# Fitting a minibinder to a periplasmic protein's strands and helices

An exposed strand asks a binding partner for backbone hydrogen bonds, a hydrophobic patch asks for side chains of the right shape, and charged groups need either water or a counterpart. This site posed all three problems at once. It belonged to a putative periplasmic component of an ABC-type amino acid transport or signal transduction system from Pseudomonadota, and the sequence shown may be a single domain.

Target: MSFVYTSWPALAADLQADKFDIAMGGVTETPARAQAFALSHPVVANGKIALANCQAAPRLGSLEKIDRPDVKVIVNPGGTNQSFVDEHIKQAQIIRVQNNVDNLQALRQKTADMMVTDLIEGDYYQSKEPGVFCVANETPFAGTASNKVYMMSKDNPALLKKVNQWLDSQDKEVLKRKWKIRG

Starting binder: DDFDFDFDSFNGIFIFQFKRNDDDGRWEPQVAAVDDGLDDLDDDARRYFFGFFYYYFRRFYRYLRNNDLR

Structure prediction before any mutation:
């Protein structure tokens, strides 16, 4: 087994040049990639969600319920979580901190109600500290889908079919039980 | 197992790749390390999701070896 250091553009160029047949792992499904490549069925569902302290979570199940003056939304700078908060939170109180660890600590201490993050990270935190962190919405916010997929050439539809058959045959209960991932 | 990573020395993400050798039909695995410039991920969370993607990679690799029809 060999390691190569690369970039997203170089990986995409190598796939287009037939240097390898399939990329697996943390590849995000995007419209641009779907146009250039064949993308599998989702390996991991993902998108933006509300991670809340568990006391607050039952009242925060939708963006409409979150964006109210009595809700405290905490956010750190420098990513798509901040971009989502800045774009969509109009009425709720926004608490700004320096680092993600500050977000999590504020949720533990209930000095904030929720943060916006990725579903896969929300499920992870919920599993690590049950009863402390709760994912408030089971379906990611509209327009934020960022599922992880396998990526391959459009020139090999037989491989895509085989990959999708394998993915569809995987036991979703193992994902939930072992990995706390909502397939 | 086929893969032994020094996870502690790398801060990016891993993409697992396969190339089918058309002459003998074997699948040749490679790991691409991608520095995507992600900020402030919890190291424990990053390690956890590497574990999941590696788990699925190993299972799919076994599937390819056992069920390759070419």
């Amino acid at each position: 087994m060999s390691f190569v250091y690369t970039s997203w553009p170089a990986l995409a160029a190598d796939l287009q040049a037939d240097k390898f047949d399939i990329a697996m792992g943390g590849v995000t499904e995007t419209p641009a990639r779907a146009q250039a490549f064949a993308l599998s069925h989702p390996v991991v569902a993902n998108g933006k969600i509300a991670l809340a302290n568990c006391q607050a979570a039952p009242r925060l199940g939708s963006l409409e319920k979150i964006d109210r003056p009595d809700v405290k939304v905490i956010v750190n700078p420098g990513g798509t979580n901040q971009s989502f908060v800045d774009e969509h939170i109009k009425q709720a109180q926004i608490i700004r901190v320096q680092n993600n660890v500050d977000n999590l600590q504020a949720l533990r201490q209930k000095t904030a109600d929720m943060m916006v993050t990725d579903l896969i990270e929300g499920d992870y935190y919920q599993s690590k500290e049950p009863g402390v962190f709760c994912v408030a919405n089971e379906t990611p916010f509209a327009g934020t889908a960022s599922n992880k997929v396998y990526m391959m050439s459009k020139d090999n539809p037989a491989l895509l079919k085989k990959v999708n058959q394998w993915l569809d045959s995987q036991d979703k209960e193992v994902l939930k039980r072992k990995w706390k991932i909502r397939g | 197992d086929d893969f032994d990573f020094d996870f502690d020395s790398f801060n990016g993400i891993f993409i697992f790749q396969f190339k089918r050798n058309d002459d003998d039909g074997r699948w040749e695995p490679q790991v691409a390390a991608v520095d995507d410039g992600l900020d402030d991920l919890d190291d424990d969370a990053r390690r956890y999701f590497f574990g999941f993607f590696y788990y699925y990679f190993r299972r799919f690799y076994r599937y390819l070896r056992n069920n390759d029809l070419r």

The 70-residue binder laid two strands along the target's strands, and a loop led to a helix rich in aromatic residues. Each round mutated the parent, meaning the best design so far. Nothing was assayed: every structure and every effect on binding came from a model.

## Round 1: threonine in place of Asp42

With threonine in place of Asp42, in the binder's loop, predicted affinity rose. The aspartate had only grazed the target's Tyr125. Threonine hydrogen-bonded to that tyrosine, rested against it and Asn100, and bonded to Glu121 through its own backbone. Removing a negative charge near that glutamate plausibly helped. This design became the parent.

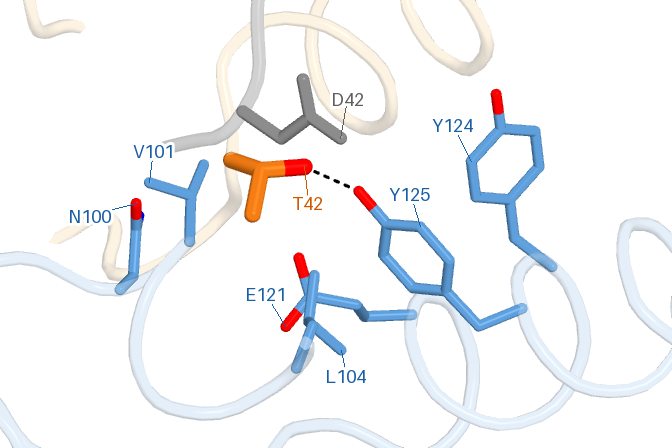
Threonine (orange) in place of Asp42 (gray), with target residues in blue, including Asn100, Glu121 and Tyr125. Here and below, any dashes link polar atoms that lie close in one sampled model; the text goes by what most predictions agree on, which may be fewer bonds.

## Round 2: methionine in place of Gln30

The predicted outcome of methionine in place of Gln30, on the binder's second strand, was no real change in binding. Glutamine had hydrogen-bonded to the target's Ser2 and touched Val4, whereas methionine reached Phe20. The hydrophobic contact may have offset the lost bond. The parent stayed.

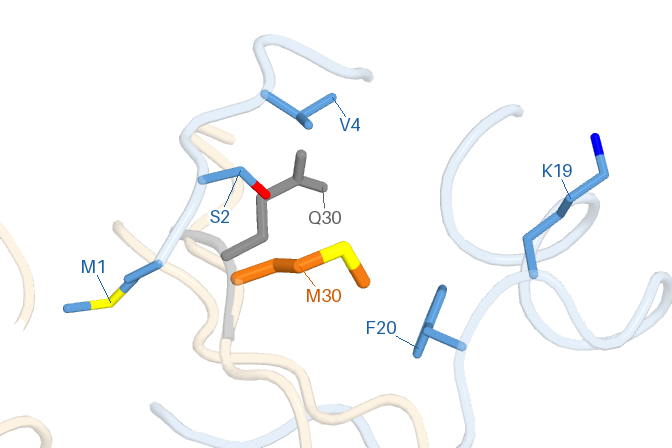
Methionine in place of Gln30, near the target's Ser2, Val4 and Phe20.

## Round 3: serine in place of Gly37

Given serine in place of the loop's Gly37, affinity was expected to stay put. Glycine had brushed the target's Trp8, and serine found no lasting partner, so its hydroxyl apparently had little to offer. It was not kept.

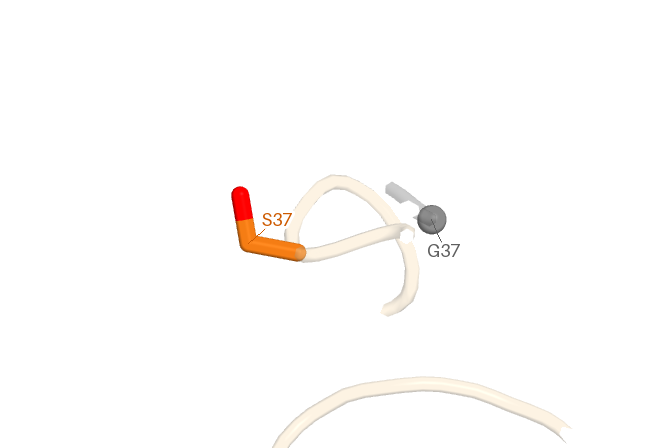
Serine in place of Gly37, with the old binder overlaid on the new pose and no target residue close enough to draw.

## Round 4: arginine in place of Phe49

With arginine in place of Phe49, in the binder's helix, modelled affinity fell. The ring had nestled against the target's Ile120, Tyr124 and Ile181, and arginine retained only Ile120. A flexible, charged side chain was probably a poor cover for this hydrophobic patch. Phenylalanine stayed.

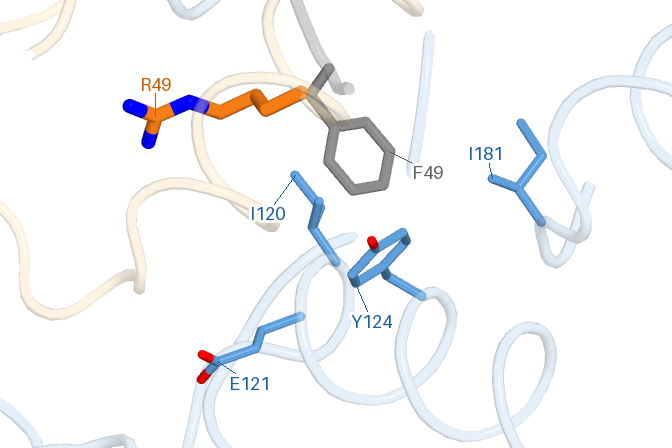
Arginine in place of Phe49, beside the target's Ile120, Tyr124 and Ile181.

## Round 5: isoleucine in place of Gln17

The computed outcome of isoleucine in place of Gln17, on the binder's first strand, was a loss of binding. Isoleucine kept glutamine's contact with the target's Phe20 and added Ala23, so the local contacts did not explain the loss. Elsewhere, the binder's Gln30 and Tyr63 let go of the target's Val4 and Lys162, respectively. The mutation was dropped.

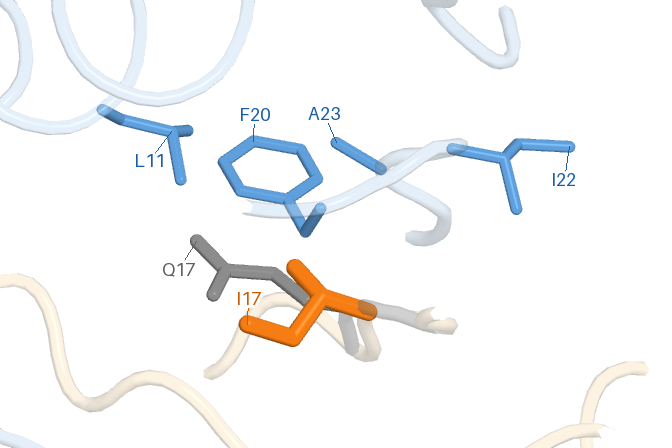
Isoleucine in place of Gln17, near the target's Phe20 and Ala23.

## Round 6: tryptophan in place of Phe16

Given tryptophan in place of Phe16, also on the first strand, affinity was predicted to decrease. Tryptophan preserved the backbone bond and packing with the target's Met24 and also reached Gly25. However, the binder's Gln30 and Asp35 lost hydrogen bonds to the target's Ser2 and Thr6, suggesting that the larger ring disturbed the neighboring strand. The parent stood.

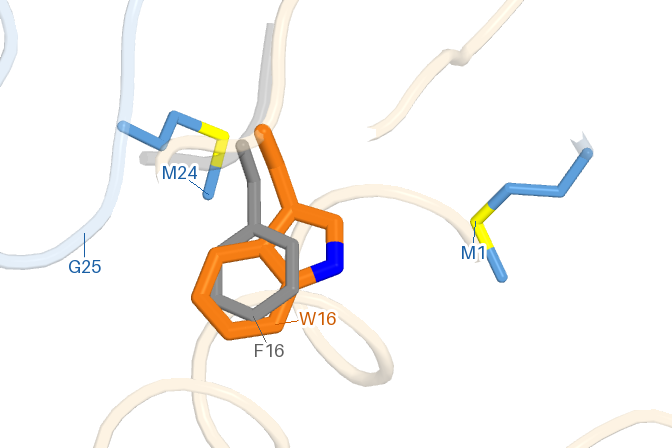
Tryptophan in place of Phe16, beside the target's Met24 and Gly25.

## Round 7: tryptophan in place of Phe18

With tryptophan in place of Phe18, farther along that strand, computed affinity fell. Both residues paired their backbones with the target's Asp21 and Ile22 and leaned on Ile22 and Met24. The unchanged contacts offered no explanation, though crowding was possible. Tryptophan was discarded.

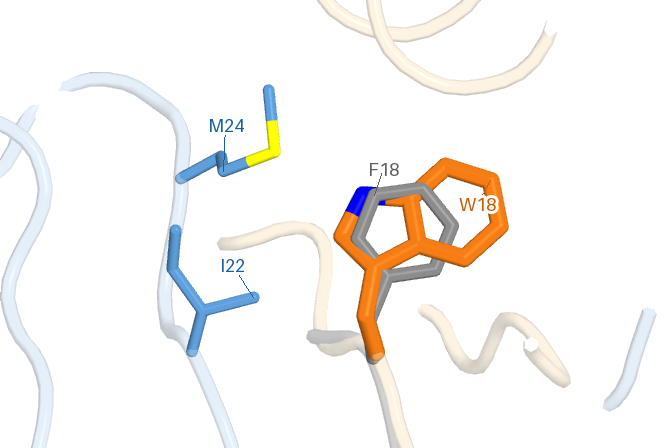
Tryptophan in place of Phe18, against the target's Ile22 and Met24.

## Round 8: leucine in place of Phe18

The predicted outcome of leucine in place of Phe18 was a gain in binding. Leucine kept the same partners, while the binder's Asp35 and Asp36 actually lost contacts with the target's Thr6, Ser7 and Trp8. Contacts again gave no answer, but the order of leucine, phenylalanine and tryptophan suggested that a smaller hydrophobic side chain fitted better. This design became the parent.

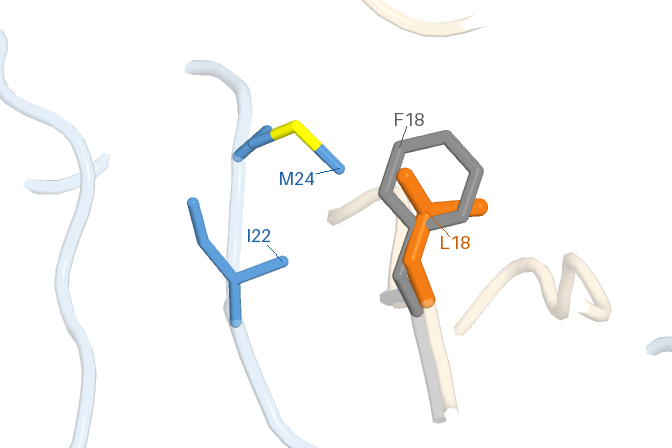
Leucine in place of Phe18, against the target's Ile22 and Met24.

## Round 9: histidine in place of Gln30

Given histidine in place of Gln30, affinity was expected to hold steady. Histidine preserved the hydrogen bond to the target's Ser2 but gave up close packing with Ser2 and Val4. This strand position seemed tolerant, and glutamine remained.

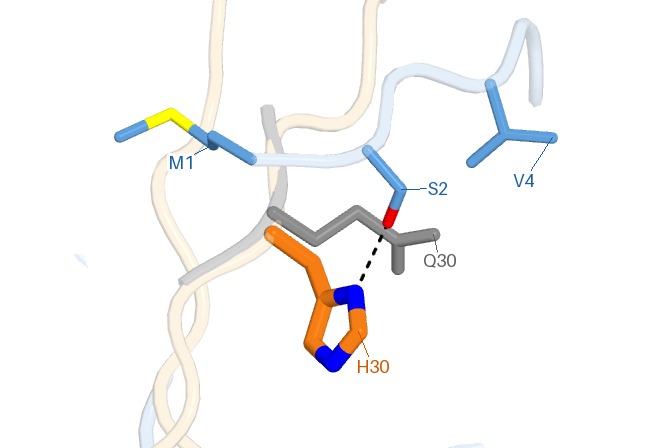
Histidine in place of Gln30, near the target's Ser2 and Val4.

## Round 10: glutamate in place of Val31

With glutamate in place of Val31, on the second strand, predicted affinity fell. Glutamate still touched the target's Met1 and Phe3, but valine's backbone bonds to Ser2 and Val4 disappeared. Branched, nonpolar valine suits strands, and a charge between hydrophobic neighbors probably unsettled the pairing. Valine stayed.

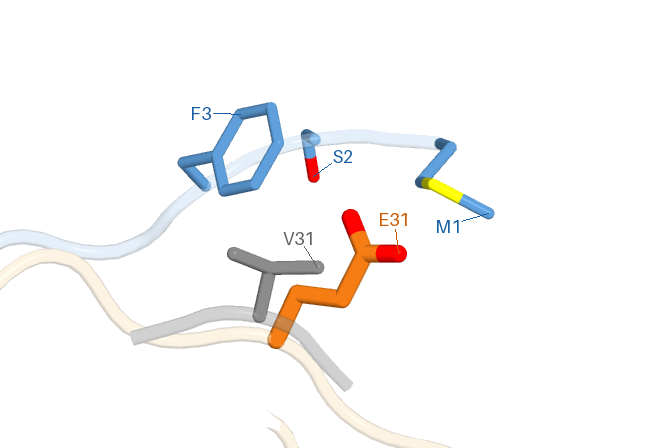
Glutamate in place of Val31, beside the target's Met1, Ser2 and Phe3.

## Round 11: glutamates in place of Leu38 and Asp44

The modelled outcome of glutamates in place of both Leu38 and Asp44 was a gain in binding. In the loop, leucine had only skimmed the target's Gly79 and Thr80. Glu38 instead lay against Trp8, hydrogen-bonded to Thr28 and formed a salt bridge with Arg33.

In the binder's helix, Glu44 kept aspartate's contact with the target's Tyr124 and its salt bridge to Lys128. It added hydrogen bonds to Tyr124 and Tyr125, probably through its longer reach. Neither mutation was tried alone, so the credit could not be divided. Both entered the parent.

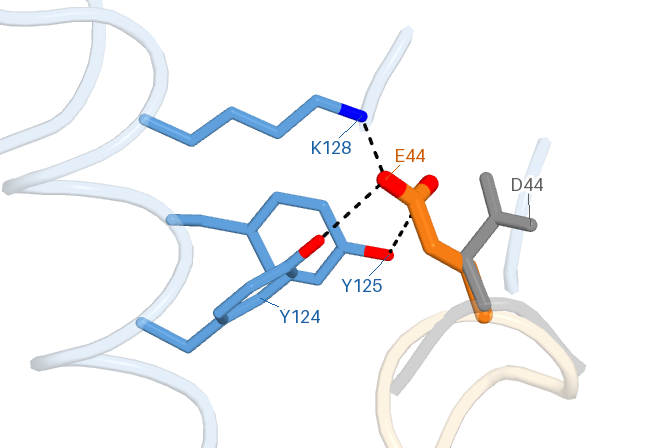
Glutamate in place of Asp44, with the target's Tyr124, Tyr125 and Lys128.

## Round 12: arginine in place of Lys19, phenylalanine in place of Leu41

Given arginine in place of the binder's Lys19 and phenylalanine in place of Leu41, affinity was predicted to stay put. On the first strand, arginine still touched the target's Phe20 but lost lysine's salt bridge to Asp21 and hydrogen bond to Asp18. In the loop, phenylalanine added the target's Ile120 to leucine's partners, Asn100, Asp118 and Glu121. Neither was kept.

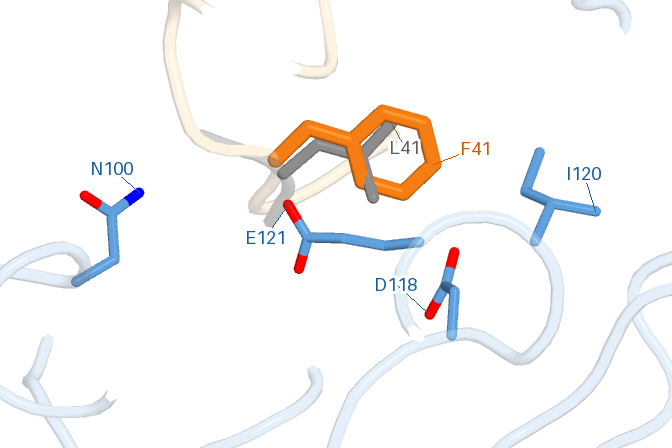
Phenylalanine in place of Leu41, among the target's Asn100, Asp118, Ile120 and Glu121.

## Round 13: lysine in place of Asp36

With lysine in place of the loop's Asp36, computed affinity stayed where it was. Aspartate's backbone had bonded to the target's Trp8, while lysine made no persistent contact. Charge seemed to matter little here, and the parent stood.

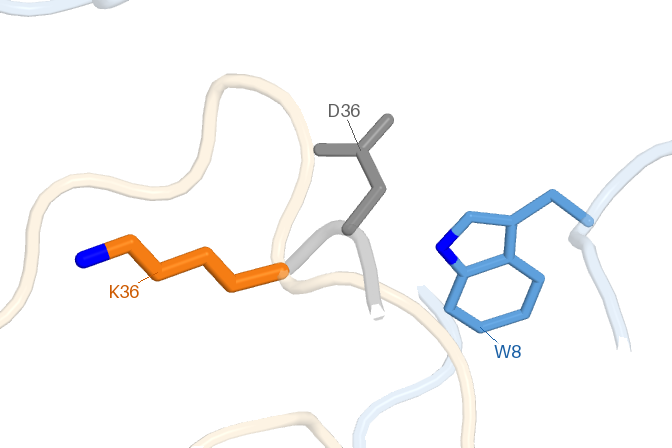
Lysine in place of Asp36, near the target's Trp8.

## Round 14: serine in place of Gly37

The predicted outcome of serine in place of Gly37, now on the newer parent, was no real change in binding. Neither residue engaged the target consistently, which likely explained the indifference. Glycine remained.

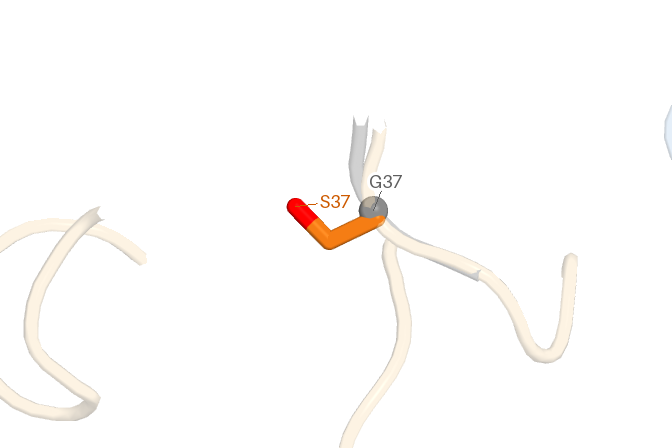
Serine in place of Gly37, with no target residue near enough to draw.

## Round 15: arginine in place of Asp22, methionine in place of Gln30

Given arginine in place of Asp22 and methionine in place of Gln30, affinity was expected to remain about level. Binder position 22, in a loop, had no regular target partner before or after. Methionine again traded the target's Ser2 and Val4 for Phe20. The pair was not adopted.

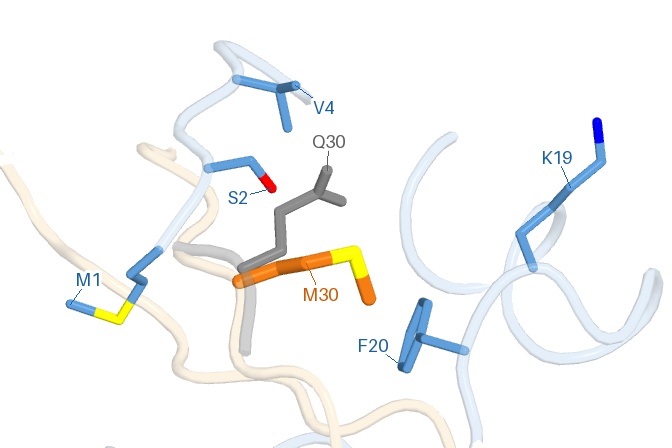
Methionine in place of Gln30, near the target's Ser2, Val4 and Phe20.

## Round 16: phenylalanine in place of Leu41

With phenylalanine in place of Leu41 as the sole mutation, modelled affinity hardly moved. The ring again reached the target's Ile120, but the binder's Glu44 lost its hydrogen bond to Tyr125, and its Ile15 left Gly26. These effects may have cancelled. Leucine stayed.

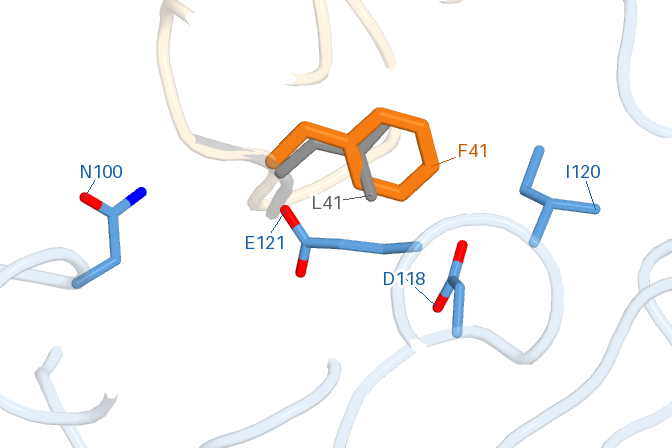
Phenylalanine in place of Leu41, beside the target's Asp118, Ile120 and Glu121.

## Round 17: leucine in place of Val34, phenylalanine in place of Leu41

The computed outcome of leucine in place of Val34 with phenylalanine in place of Leu41 was essentially unchanged binding. On the second strand, leucine added the target's Thr6 to valine's Ser7 and Trp8. Phenylalanine gained Ile120, and the binder's Glu44 again lost its bond to Tyr125. The parent was retained.

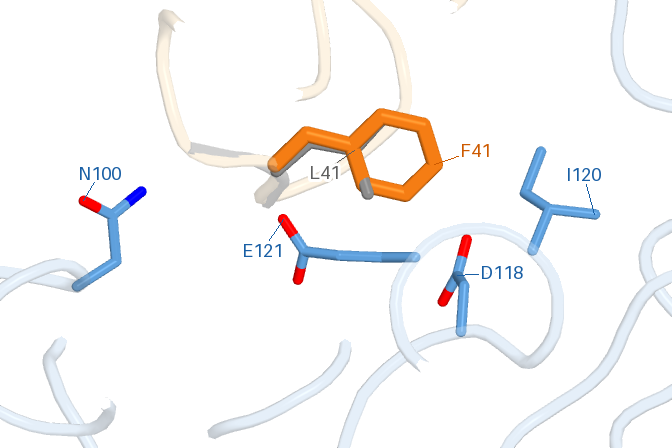
Phenylalanine in place of Leu41, with the target's Asn100, Asp118, Ile120 and Glu121.

## Round 18: glutamate in place of Asp40

Given glutamate in place of the loop's Asp40, affinity was predicted to stay put. Aspartate had made only glancing contacts, whereas glutamate lay against the target's Gly79 and hydrogen-bonded to Thr80, Asn81 and, through its backbone, Asn100. The richer network did not explain the flat result, although such bonds may merely replace bonds to water. It was not kept.

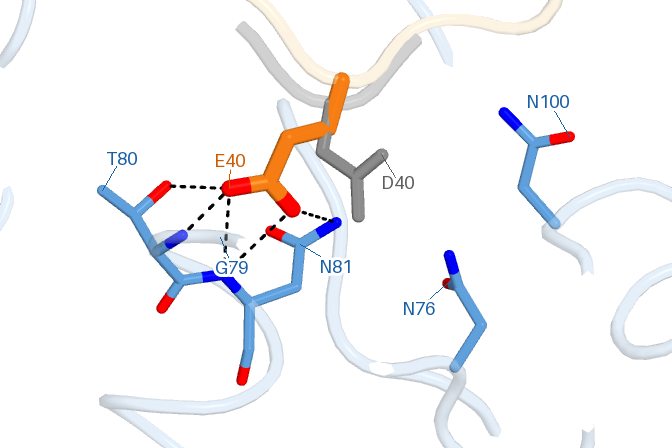
Glutamate in place of Asp40, near the target's Gly79, Thr80, Asn81 and Asn100.

## What this target wants from a binder

The best design came from round 11 and carried Leu18, Glu38, Thr42 and Glu44. It was predicted to bind far better than the starting binder, with a confidently modelled interface.

Final binder: DDFDFDFDSFNGIFIFQLKRNDDDGRWEPQVAAVDDGEDDLTDEARRYFFGFFYYYFRRFYRYLRNNDLR

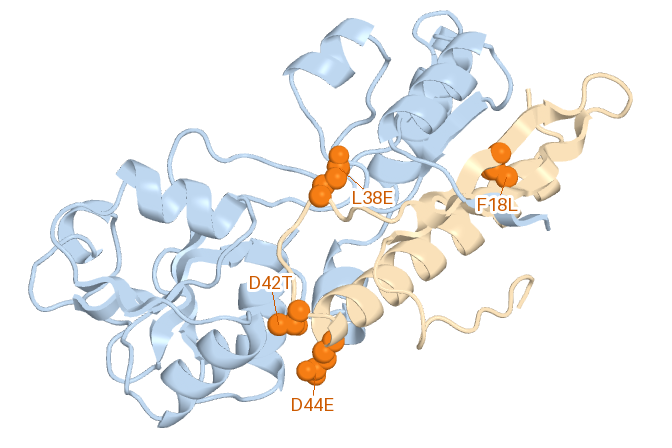
The final complex, with the target pale blue, the binder pale orange and the side chains that differ from the start as orange spheres.

The predictions favored intact backbone pairing along both binder strands: positions 16 and 18 with the target's Asp21 to Met24 stretch, and positions 31 and 33 with its Ser2 to Thr6 stretch. The preferred binder side chains there were hydrophobic but not oversized: Phe16, Leu18 and Val31.

On the binder's helix, the predictions favored phenylalanine over arginine at 49. The binder's Tyr48, Phe52, Tyr56 and Phe60 covered a hydrophobic surface that included the target's Trp166 and Trp179, though they were never varied. Polar patches favored binder Thr42 beside the target's Glu121 and Tyr125, and the pair of glutamates at 38 and 44, facing the target's Arg33 and Lys128.

Binder positions 30, 36, 37, 40 and 41 tolerated the substitutions tried, without a clear predicted gain. The predictions argued against tryptophan at 16 or 18, isoleucine at 17, glutamate at 31 and arginine at 49, and against assuming that more contacts mean tighter binding.